Scientist: The target is a DUF2508 family protein from Chengkuizengella, possibly a single domain of it: MTSIQQYLSKFSSNAIDHDELLINEEVEKAKNDWIAAGEKFNYAVDKDEIDFAIFSWEAAEKRYEMLLRQAKELQITKLKK

The starting antibody Fv is: VH: EVQLQQSGAELVKPGASVKLSCTASGFTSTIFQAHWVKQRPEQGLEWIGRILPYSGYTKYDPKFQGKATITADTSSNSAYLQLSSLTSEDTAVYYCSRSNPPGALEYWGQGTLVTVSA VL: DIQMTQSPSSLSASLGGKVTITCKASQDVDNLLAWYQHKPGKGPRLLIHYASNLQPGIPSRFSGSGSGRDYSFSISNLEPEDIATYYCLQVGPIPTFGGGTKLEIK

Modelled complex:
């Protein structure tokens, strides 16, 4: 194995750890965004505000669920390798 | 005072379907989630799913996909749980509950016993 | 989905005493955790939300604490009406209950 191949192997390992850190940060942000969107219901009074609060909350919930699935799939893929 | 009133006990045969109701009174909020929760005899609580009645949008625990259908009727302040293809595993007390996003399940009905027996 | 591990499954304690129940989540739930009291023939009763916030009308002898994945619930100065089963609930997109703790008083 050449020195270049050894260097690239180490860099690839670091990239995998970096991907785990990025997805975990995205999951945490999505969770916080979902909580914040839900709290907007407490201040919605007219029809347009209510509609906006509903769509925003549903979108934030879907994003949070999607990121949770992606984080789980990343862990499963690593275990198989 | 705020109340969630559930429909009466059901005795049904395997293979049938049943539809349970939950009617709200005394609430002033227009935006909320209506939830259904299952408790088998001498077992813990299991969340089934919920509906956001204003939009009709539902979400289910995957374990109840194809078993449970949640609907709502805003004109009567009611939510419903339909259980299909009943088996003995569906014998349980079913609770309705209400939350304001992103809150916990704050208000609860008295429970409805469903008994599936030949 | 998020799994909740609640312990112990049952407790026996004396009047006037104190008990502590724990819930551990399979991942961080950011204090989106509630505690419920459940008595036979009645619907569950919300005691605590956001891990530590006591619901209006609930006696101060009930308390909750914790963060991240690890949460605790305590009842001090136990009274006869505290005989019940207690549950934690994580409040995510798919909420999940802990397995429950049956409390008996000697």
């Amino acid at each position: 194995m050449t020195s270049i191949q050894q260097y690239l192997s180490k860099f690839s390992s670091n990239a995998i750890d970096h991907d785990e850190l990025l997805i975990n940060e995205e999951v945490e942000k999505a969770k916080n965004d979902w909580i914040a969107a839900g709290e907007k219901f407490n201040y919605a009074v007219d029809k347009d505000e209510i509609d906006f609060a509903i769509f925003s909350w549903e979108a934030a919930e879907k994003r949070y669920e999607m990121l949770l699935r992606q984080a789980k799939e990343l862990q499963i893929t690593k275990l198989k390798k | 005072e705020v109340q969630l009133q559930q429909s009466g006990a059901e005795l049904v045969k395997p293979g049938a379907s049943v539809k349970l109701s939950c009617t709200a009174s005394g609430f002033t909020s227009t935006i909320f989630q209506a939830h259904w929760v299952k408790q088998r005899p001498e077992q813990g609580l299991e969340w089934i799913g919920r509906i956001l009645p204003y939009s009709g949008y539902t979400k289910y625990d995957p374990k109840f996909q194809g078993k449970a259908t949640i609907t709502a009727d805003t004109s009567s302040n009611s939510a419903y749980l339909q259980l299909s293809s009943l088996t003995s595993e569906d014998t349980a007390v079913y609770y309705c509950s209400r939350s304001n996003p992103p809150g916990a399940l704050e208000y609860w009905g008295q429970g409805t016993l469903v008994t599936v027996s030949a | 989905d998020i799994q909740m591990t609640q312990s112990p499954s049952s407790l026996s304690a004396s009047l006037g005493g104190k008990v502590t129940i724990t819930c551990k989540a399979s991942q961080d739930v950011d204090n989106l955790l509630a505690w419920y009291q459940h008595k036979p023939g009645k619907g569950p009763r919300l005691l605590i939300h956001y891990a530590s916030n006591l619901q209006p009308g609930i006696p101060s002898r009930f308390s909750g604490s914790g963060s991240g994945r690890d949460y605790s619930f305590s009842i001090s100065n136990l009274e006869p009406e505290d005989i019940a089963t207690y549950y934690c609930l994580q409040v995510g997109p798919i909420p999940t209950f802990g397995g429950g703790t049956k409390l008996e008083i000697k």

What does the site look like?

Colleague: It is a mostly helical surface. VH meets the hydrophobic F41, I50, I54 and W57 and forms salt bridges with E61 and E65, while VL lies against K31, W34, I35 and Y64. Binder residues carry VH or VL, numbered sequentially along each chain, and the rest belong to the target. All structures and effects here are computed, with outcomes judged at the interface, and none is measured.

Scientist: What does VH K59S + VH P102Y + VL Y50W do?

Colleague: It comes out behind the start in the prediction, with no reliable binding pose. VH K59 has salt bridges to E61 and E65 that serine cannot make, and tyrosine may crowd the spot VH P102 occupies against I35, G38 and E39. VL Y50 has no consistent contact to lose.

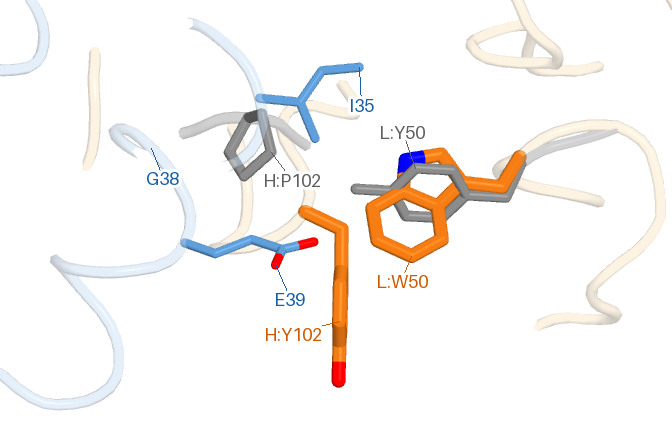
VH P102Y and VL Y50W are overlaid on the starting pose near I35, G38 and E39, with old side chains gray, new ones orange and target residues blue. Dashes in these pictures mark polar contacts in a single prediction; the discussion ignores those that don't recur across predictions.

Scientist: And VH I31Q + VH L52N + VH P102G?

Colleague: It is expected to be a weaker binder, again without a dependable pose. Polar groups replace VH I31, against F41 and I50, and VH L52, against W57, while glycine removes the proline ring. Lost hydrophobic contact is a plausible cause.

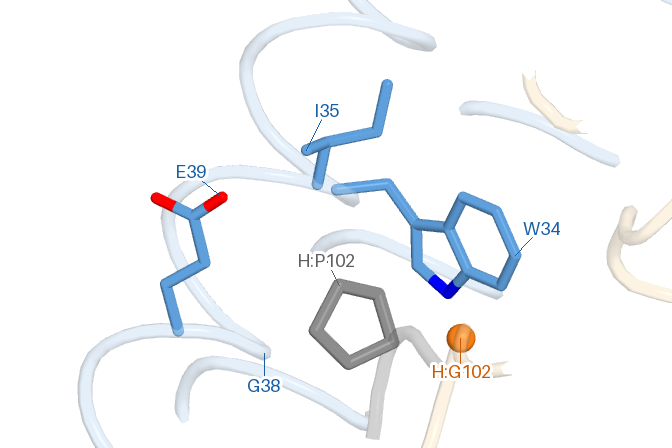
VH P102G is overlaid on the starting pose beside W34, I35, G38 and E39.

Scientist: How about VH Q33L + VH P101I + VH P102M?

Colleague: The modelled interaction gets much stronger, and this becomes the current lead. VH L33 gives W57 a nonpolar neighbor in place of glutamine. In CDR-H3, VH I101 keeps F41 and W57, while VH M102 keeps I35 and G38, leaves E39 and reaches W34. VH Y57 also gains a hydrogen bond to E61. Better coverage of the aromatic rings probably helps, though the swaps share the credit.

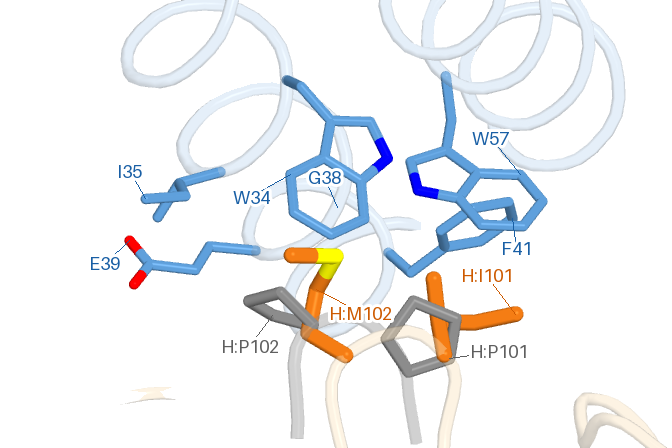
VH P101I and VH P102M are shown with W34, I35, G38, F41 and W57.

Scientist: From that lead, what about VH I101G + VL D30E + VL P93G?

Colleague: That is predicted to be very damaging, and no convincing pose emerges. The glycines remove side chains touching F41 and W57 in CDR-H3 and W34, E61 and Y64 in CDR-L3, and may loosen both loops. VL D30E keeps a negative charge at a position near both K31 and E28.

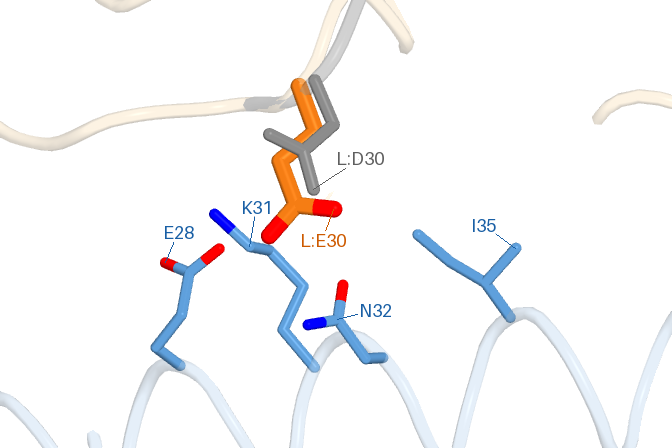
VL D30E is overlaid on the lead's pose near E28, K31, N32 and I35.

Scientist: How does VH L33N + VH Y57T + VL P93R fare?

Colleague: It falls far behind in the prediction and cannot be placed reliably. Small polar residues replace VH L33 and VH Y57, both neighbors of W57, and the tyrosine's hydroxyl bond to E61 may be beyond threonine's reach. Arginine may also fit poorly where VL P93 nestles against W34 and Y64.

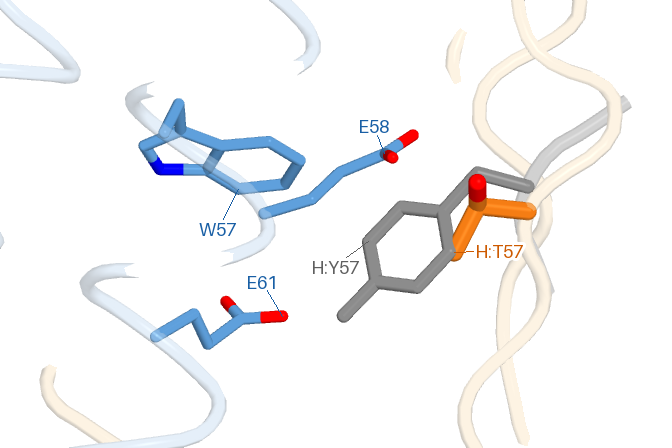
VH Y57T is overlaid on the lead's pose beside W57, E58 and E61.

Scientist: What happens with VH Y54K + VH Y57W + VH K59N, all in CDR-H2?

Colleague: They are predicted to be tolerated, about level with the current lead, which stays. VH K54 still touches I54 but loses I50 and the tyrosine's hydrogen bond to D51. VH W57 lies against W57, E58 and E61, and VH N59 trades the salt bridges for a hydrogen bond to E65. Gains and losses may cancel.

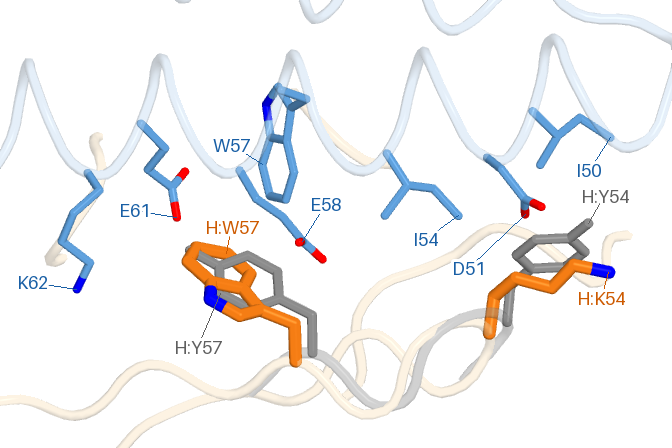
VH Y57W and VH Y54K are shown with I50, D51, I54, W57, E58 and E61.

Scientist: And VH N100K + VL V29R + VL D30S?

Colleague: This design is predicted to be advantageous and becomes the current lead. In CDR-L1, VL S30 replaces a salt bridge to K31 with a hydrogen bond, and removes a negative charge near E28. VL R29 gains a hydrogen bond to Y64, despite sitting near the positive K31. VH position 100 has no stable contact before or after. Either VL change could explain the gain, but no swap is isolated.

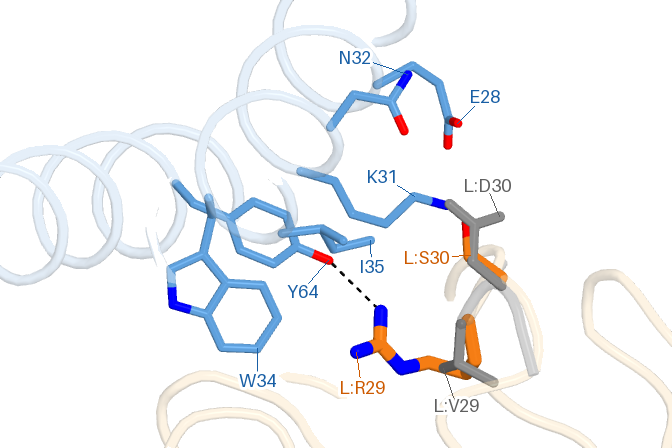
VL D30S and VL V29R are shown with E28, K31, W34 and Y64.

Scientist: What does VH I101L do alone?

Colleague: The modelled interaction is essentially unchanged, so the lead keeps isoleucine. Leucine touches F41 and W57 just as isoleucine does, although VH R50 loses its contact with W57. Either branched hydrophobic shape seems to fit.

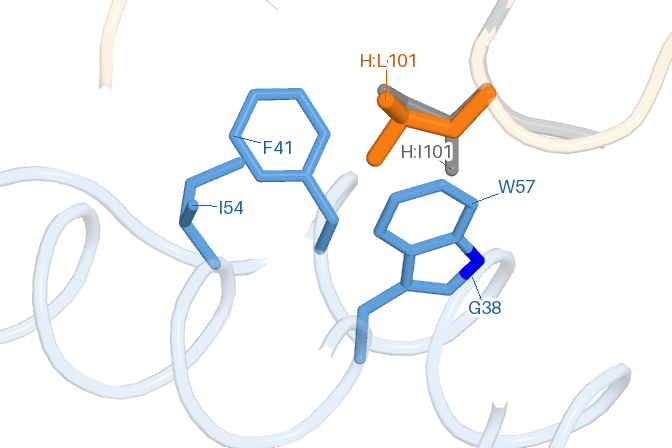
VH I101L is shown with G38, F41, I54 and W57.

Scientist: And VH Y54I?

Colleague: It comes out ahead in the prediction and is carried forward. Isoleucine keeps the contact with the target's I54 but gives up I50 and the hydrogen bond to D51. Those losses don't explain a gain, but they suggest the tyrosine's bond is dispensable, as the design with lysine there also hints.

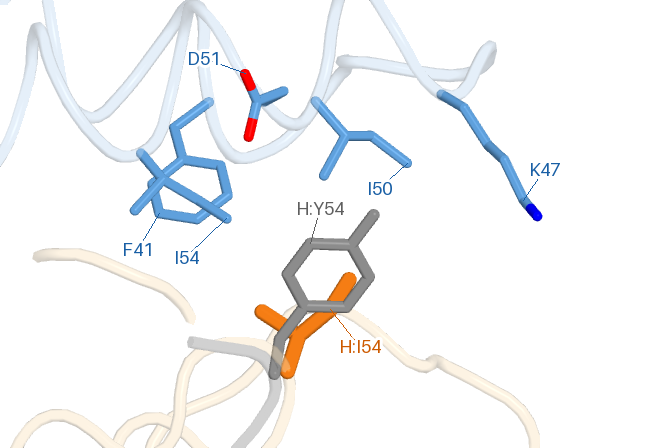
VH Y54I is shown with F41, I50, D51 and I54.

Scientist: What about VH M102P, restoring the original residue?

Colleague: It is predicted to destabilize the complex greatly. Proline still meets W34, I35 and G38, but misses W57, which methionine reaches in the current lead. VH I31 also loses I50, VH I101 loses N42, and VL Q27 loses L68. This lone swap shows that the prediction favors methionine, probably because its long, flexible chain spans the two tryptophans.

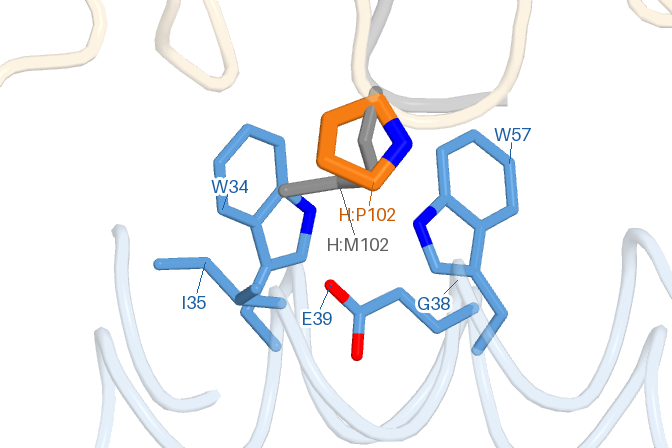
VH M102P is shown with W34, I35, G38 and W57.

Scientist: How does VL S30R do?

Colleague: It is expected to be a much weaker binder. Arginine gains a salt bridge to E28, a hydrogen bond to N32 and contact with I35, but replaces serine's hydrogen bond to K31 with a like-charge encounter. Meanwhile VH M102 loses W57, and VL I2 and VL Q27 lose L68. Its bulk and charge may shift the Fv, outweighing the local gains.

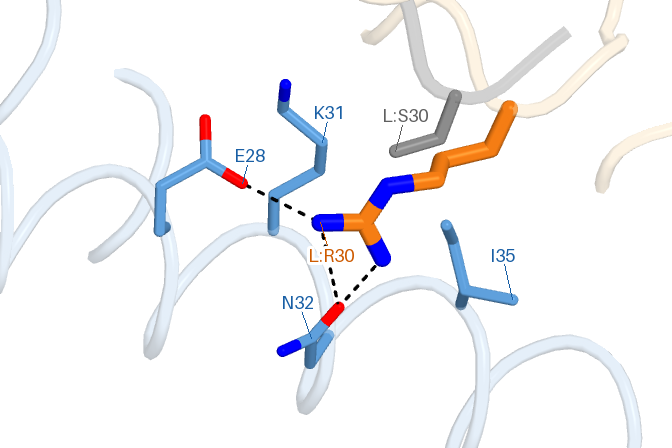
VL S30R is shown with E28, K31, N32 and I35.

Scientist: What about VH K59L + VH I101D + VL G92W?

Colleague: The modelled interaction gets far weaker, with no trustworthy pose. Leucine cannot form the salt bridges of VH K59, and aspartate brings charge to where VH I101 meets F41 and W57. VL G92 only grazes W34, yet there may be no room for tryptophan. Any of these could be responsible.

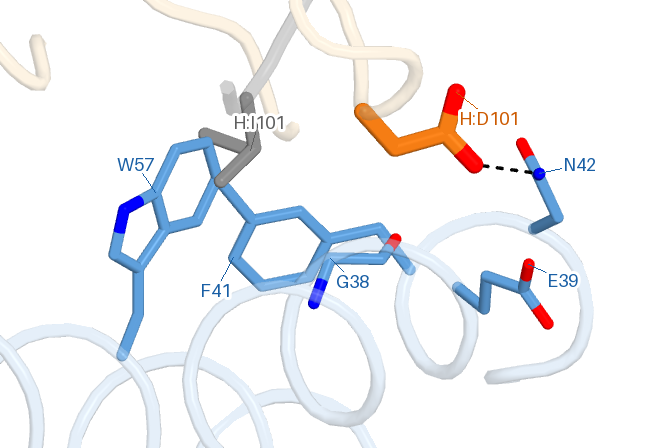
VH I101D is overlaid on the lead's pose among G38, F41, N42 and W57.

Scientist: And VH I31V + VH R50Y + VL D28R?

Colleague: That comes out far behind in the prediction, and its placement is uncertain. Valine shortens a side chain touching F41, A44 and I50. The other swaps remove the charges pairing VH R50 with E61 and VL D28 with K31, which seems the likelier cost.

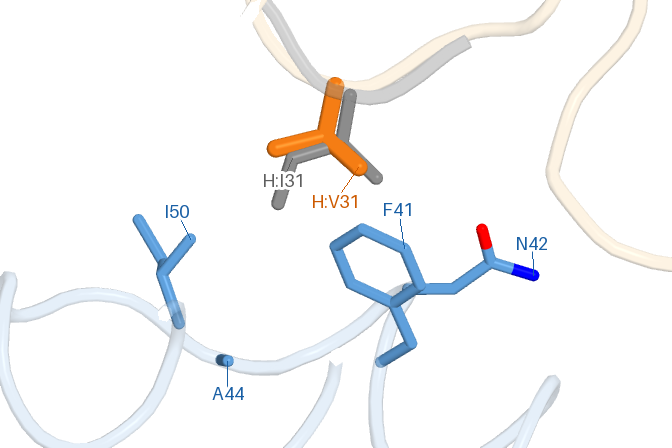
VH I31V is overlaid on the lead's pose near F41, A44 and I50.

Scientist: What does VH I31N + VH M102L + VL S30G give?

Colleague: It is predicted to destabilize the complex. VH N31 keeps F41 but loses A44 and I50. VH L102, like proline, meets W34, I35 and G38 without reaching W57. VL G30 loses the hydrogen bond to K31 and only brushes it. VH L33 also leaves W57, so the loss may be spread across the interface.

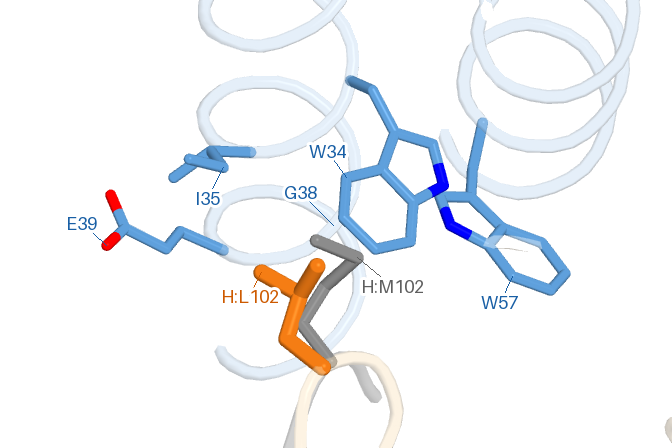
VH M102L is shown with W34, I35, G38 and W57.

Scientist: And VH L33Y + VH R50V + VH L52Y?

Colleague: The set is predicted to be highly damaging, leaving no credible pose. All these positions touch W57 in the current lead, and VH L52 also touches F41. Tyrosines may overfill the leucines' space, while valine cannot bridge to E61.

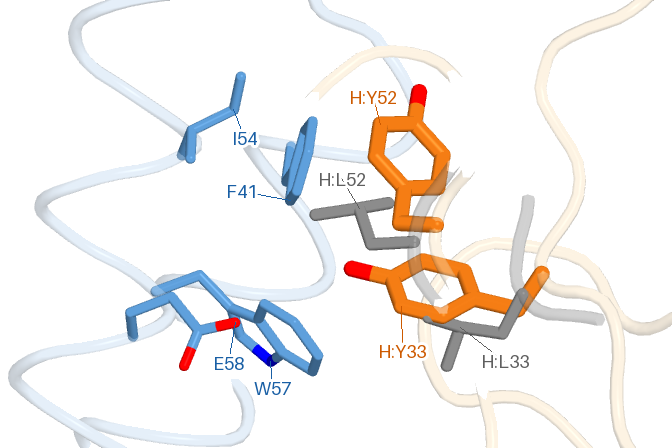
VH L52Y and VH L33Y are overlaid on the lead's pose near F41, I54, W57 and E58.

Scientist: Which design is best overall?

Colleague: The one carrying VH Q33L + Y54I + N100K + P101I + P102M and VL V29R + D30S. It is far ahead of the start in the prediction, with moderate confidence in its interface.

Its sequence is: VH: EVQLQQSGAELVKPGASVKLSCTASGFTSTIFLAHWVKQRPEQGLEWIGRILPISGYTKYDPKFQGKATITADTSSNSAYLQLSSLTSEDTAVYYCSRSKIMGALEYWGQGTLVTVSA VL: DIQMTQSPSSLSASLGGKVTITCKASQDRSNLLAWYQHKPGKGPRLLIHYASNLQPGIPSRFSGSGSGRDYSFSISNLEPEDIATYYCLQVGPIPTFGGGTKLEIK

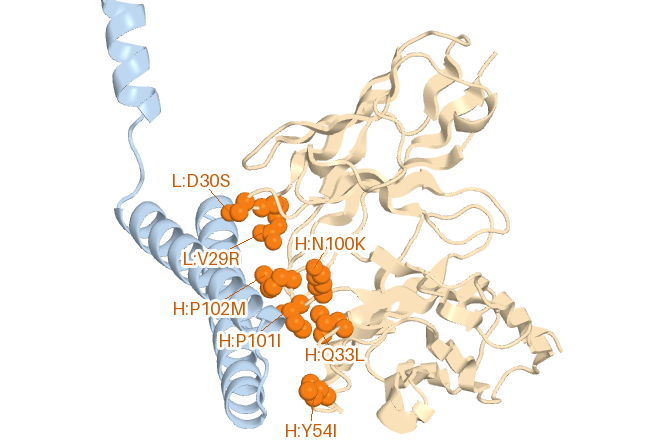
The final complex shows the target in pale blue and the binder in pale orange, with side chains that differ from the start as orange spheres.

Scientist: So what does this target want from a binder?

Colleague: The predictions favor aliphatic side chains around W34, F41 and W57: methionine at VH 102, isoleucine or leucine at VH 101, and, on less direct evidence, isoleucine at VH 31 and leucine at VH 33 and 52. At VH 54 they prefer isoleucine to tyrosine.

Around that core, the best design pairs VH R50 with E61, VH K59 with E61 and E65, and VL D28 with K31, though VH K59 can be replaced in one combination. It also has VL P93 against W34 and Y64, VL R29 bonding to Y64, and a small, neutral serine at VL 30 bonding to K31.

The clearest things to avoid are proline at VH 102 and arginine at VL 30. Combined swaps also argue, less firmly, against glycine, polar or charged replacements for the core's hydrophobic residues, and against removing the charge of VH R50.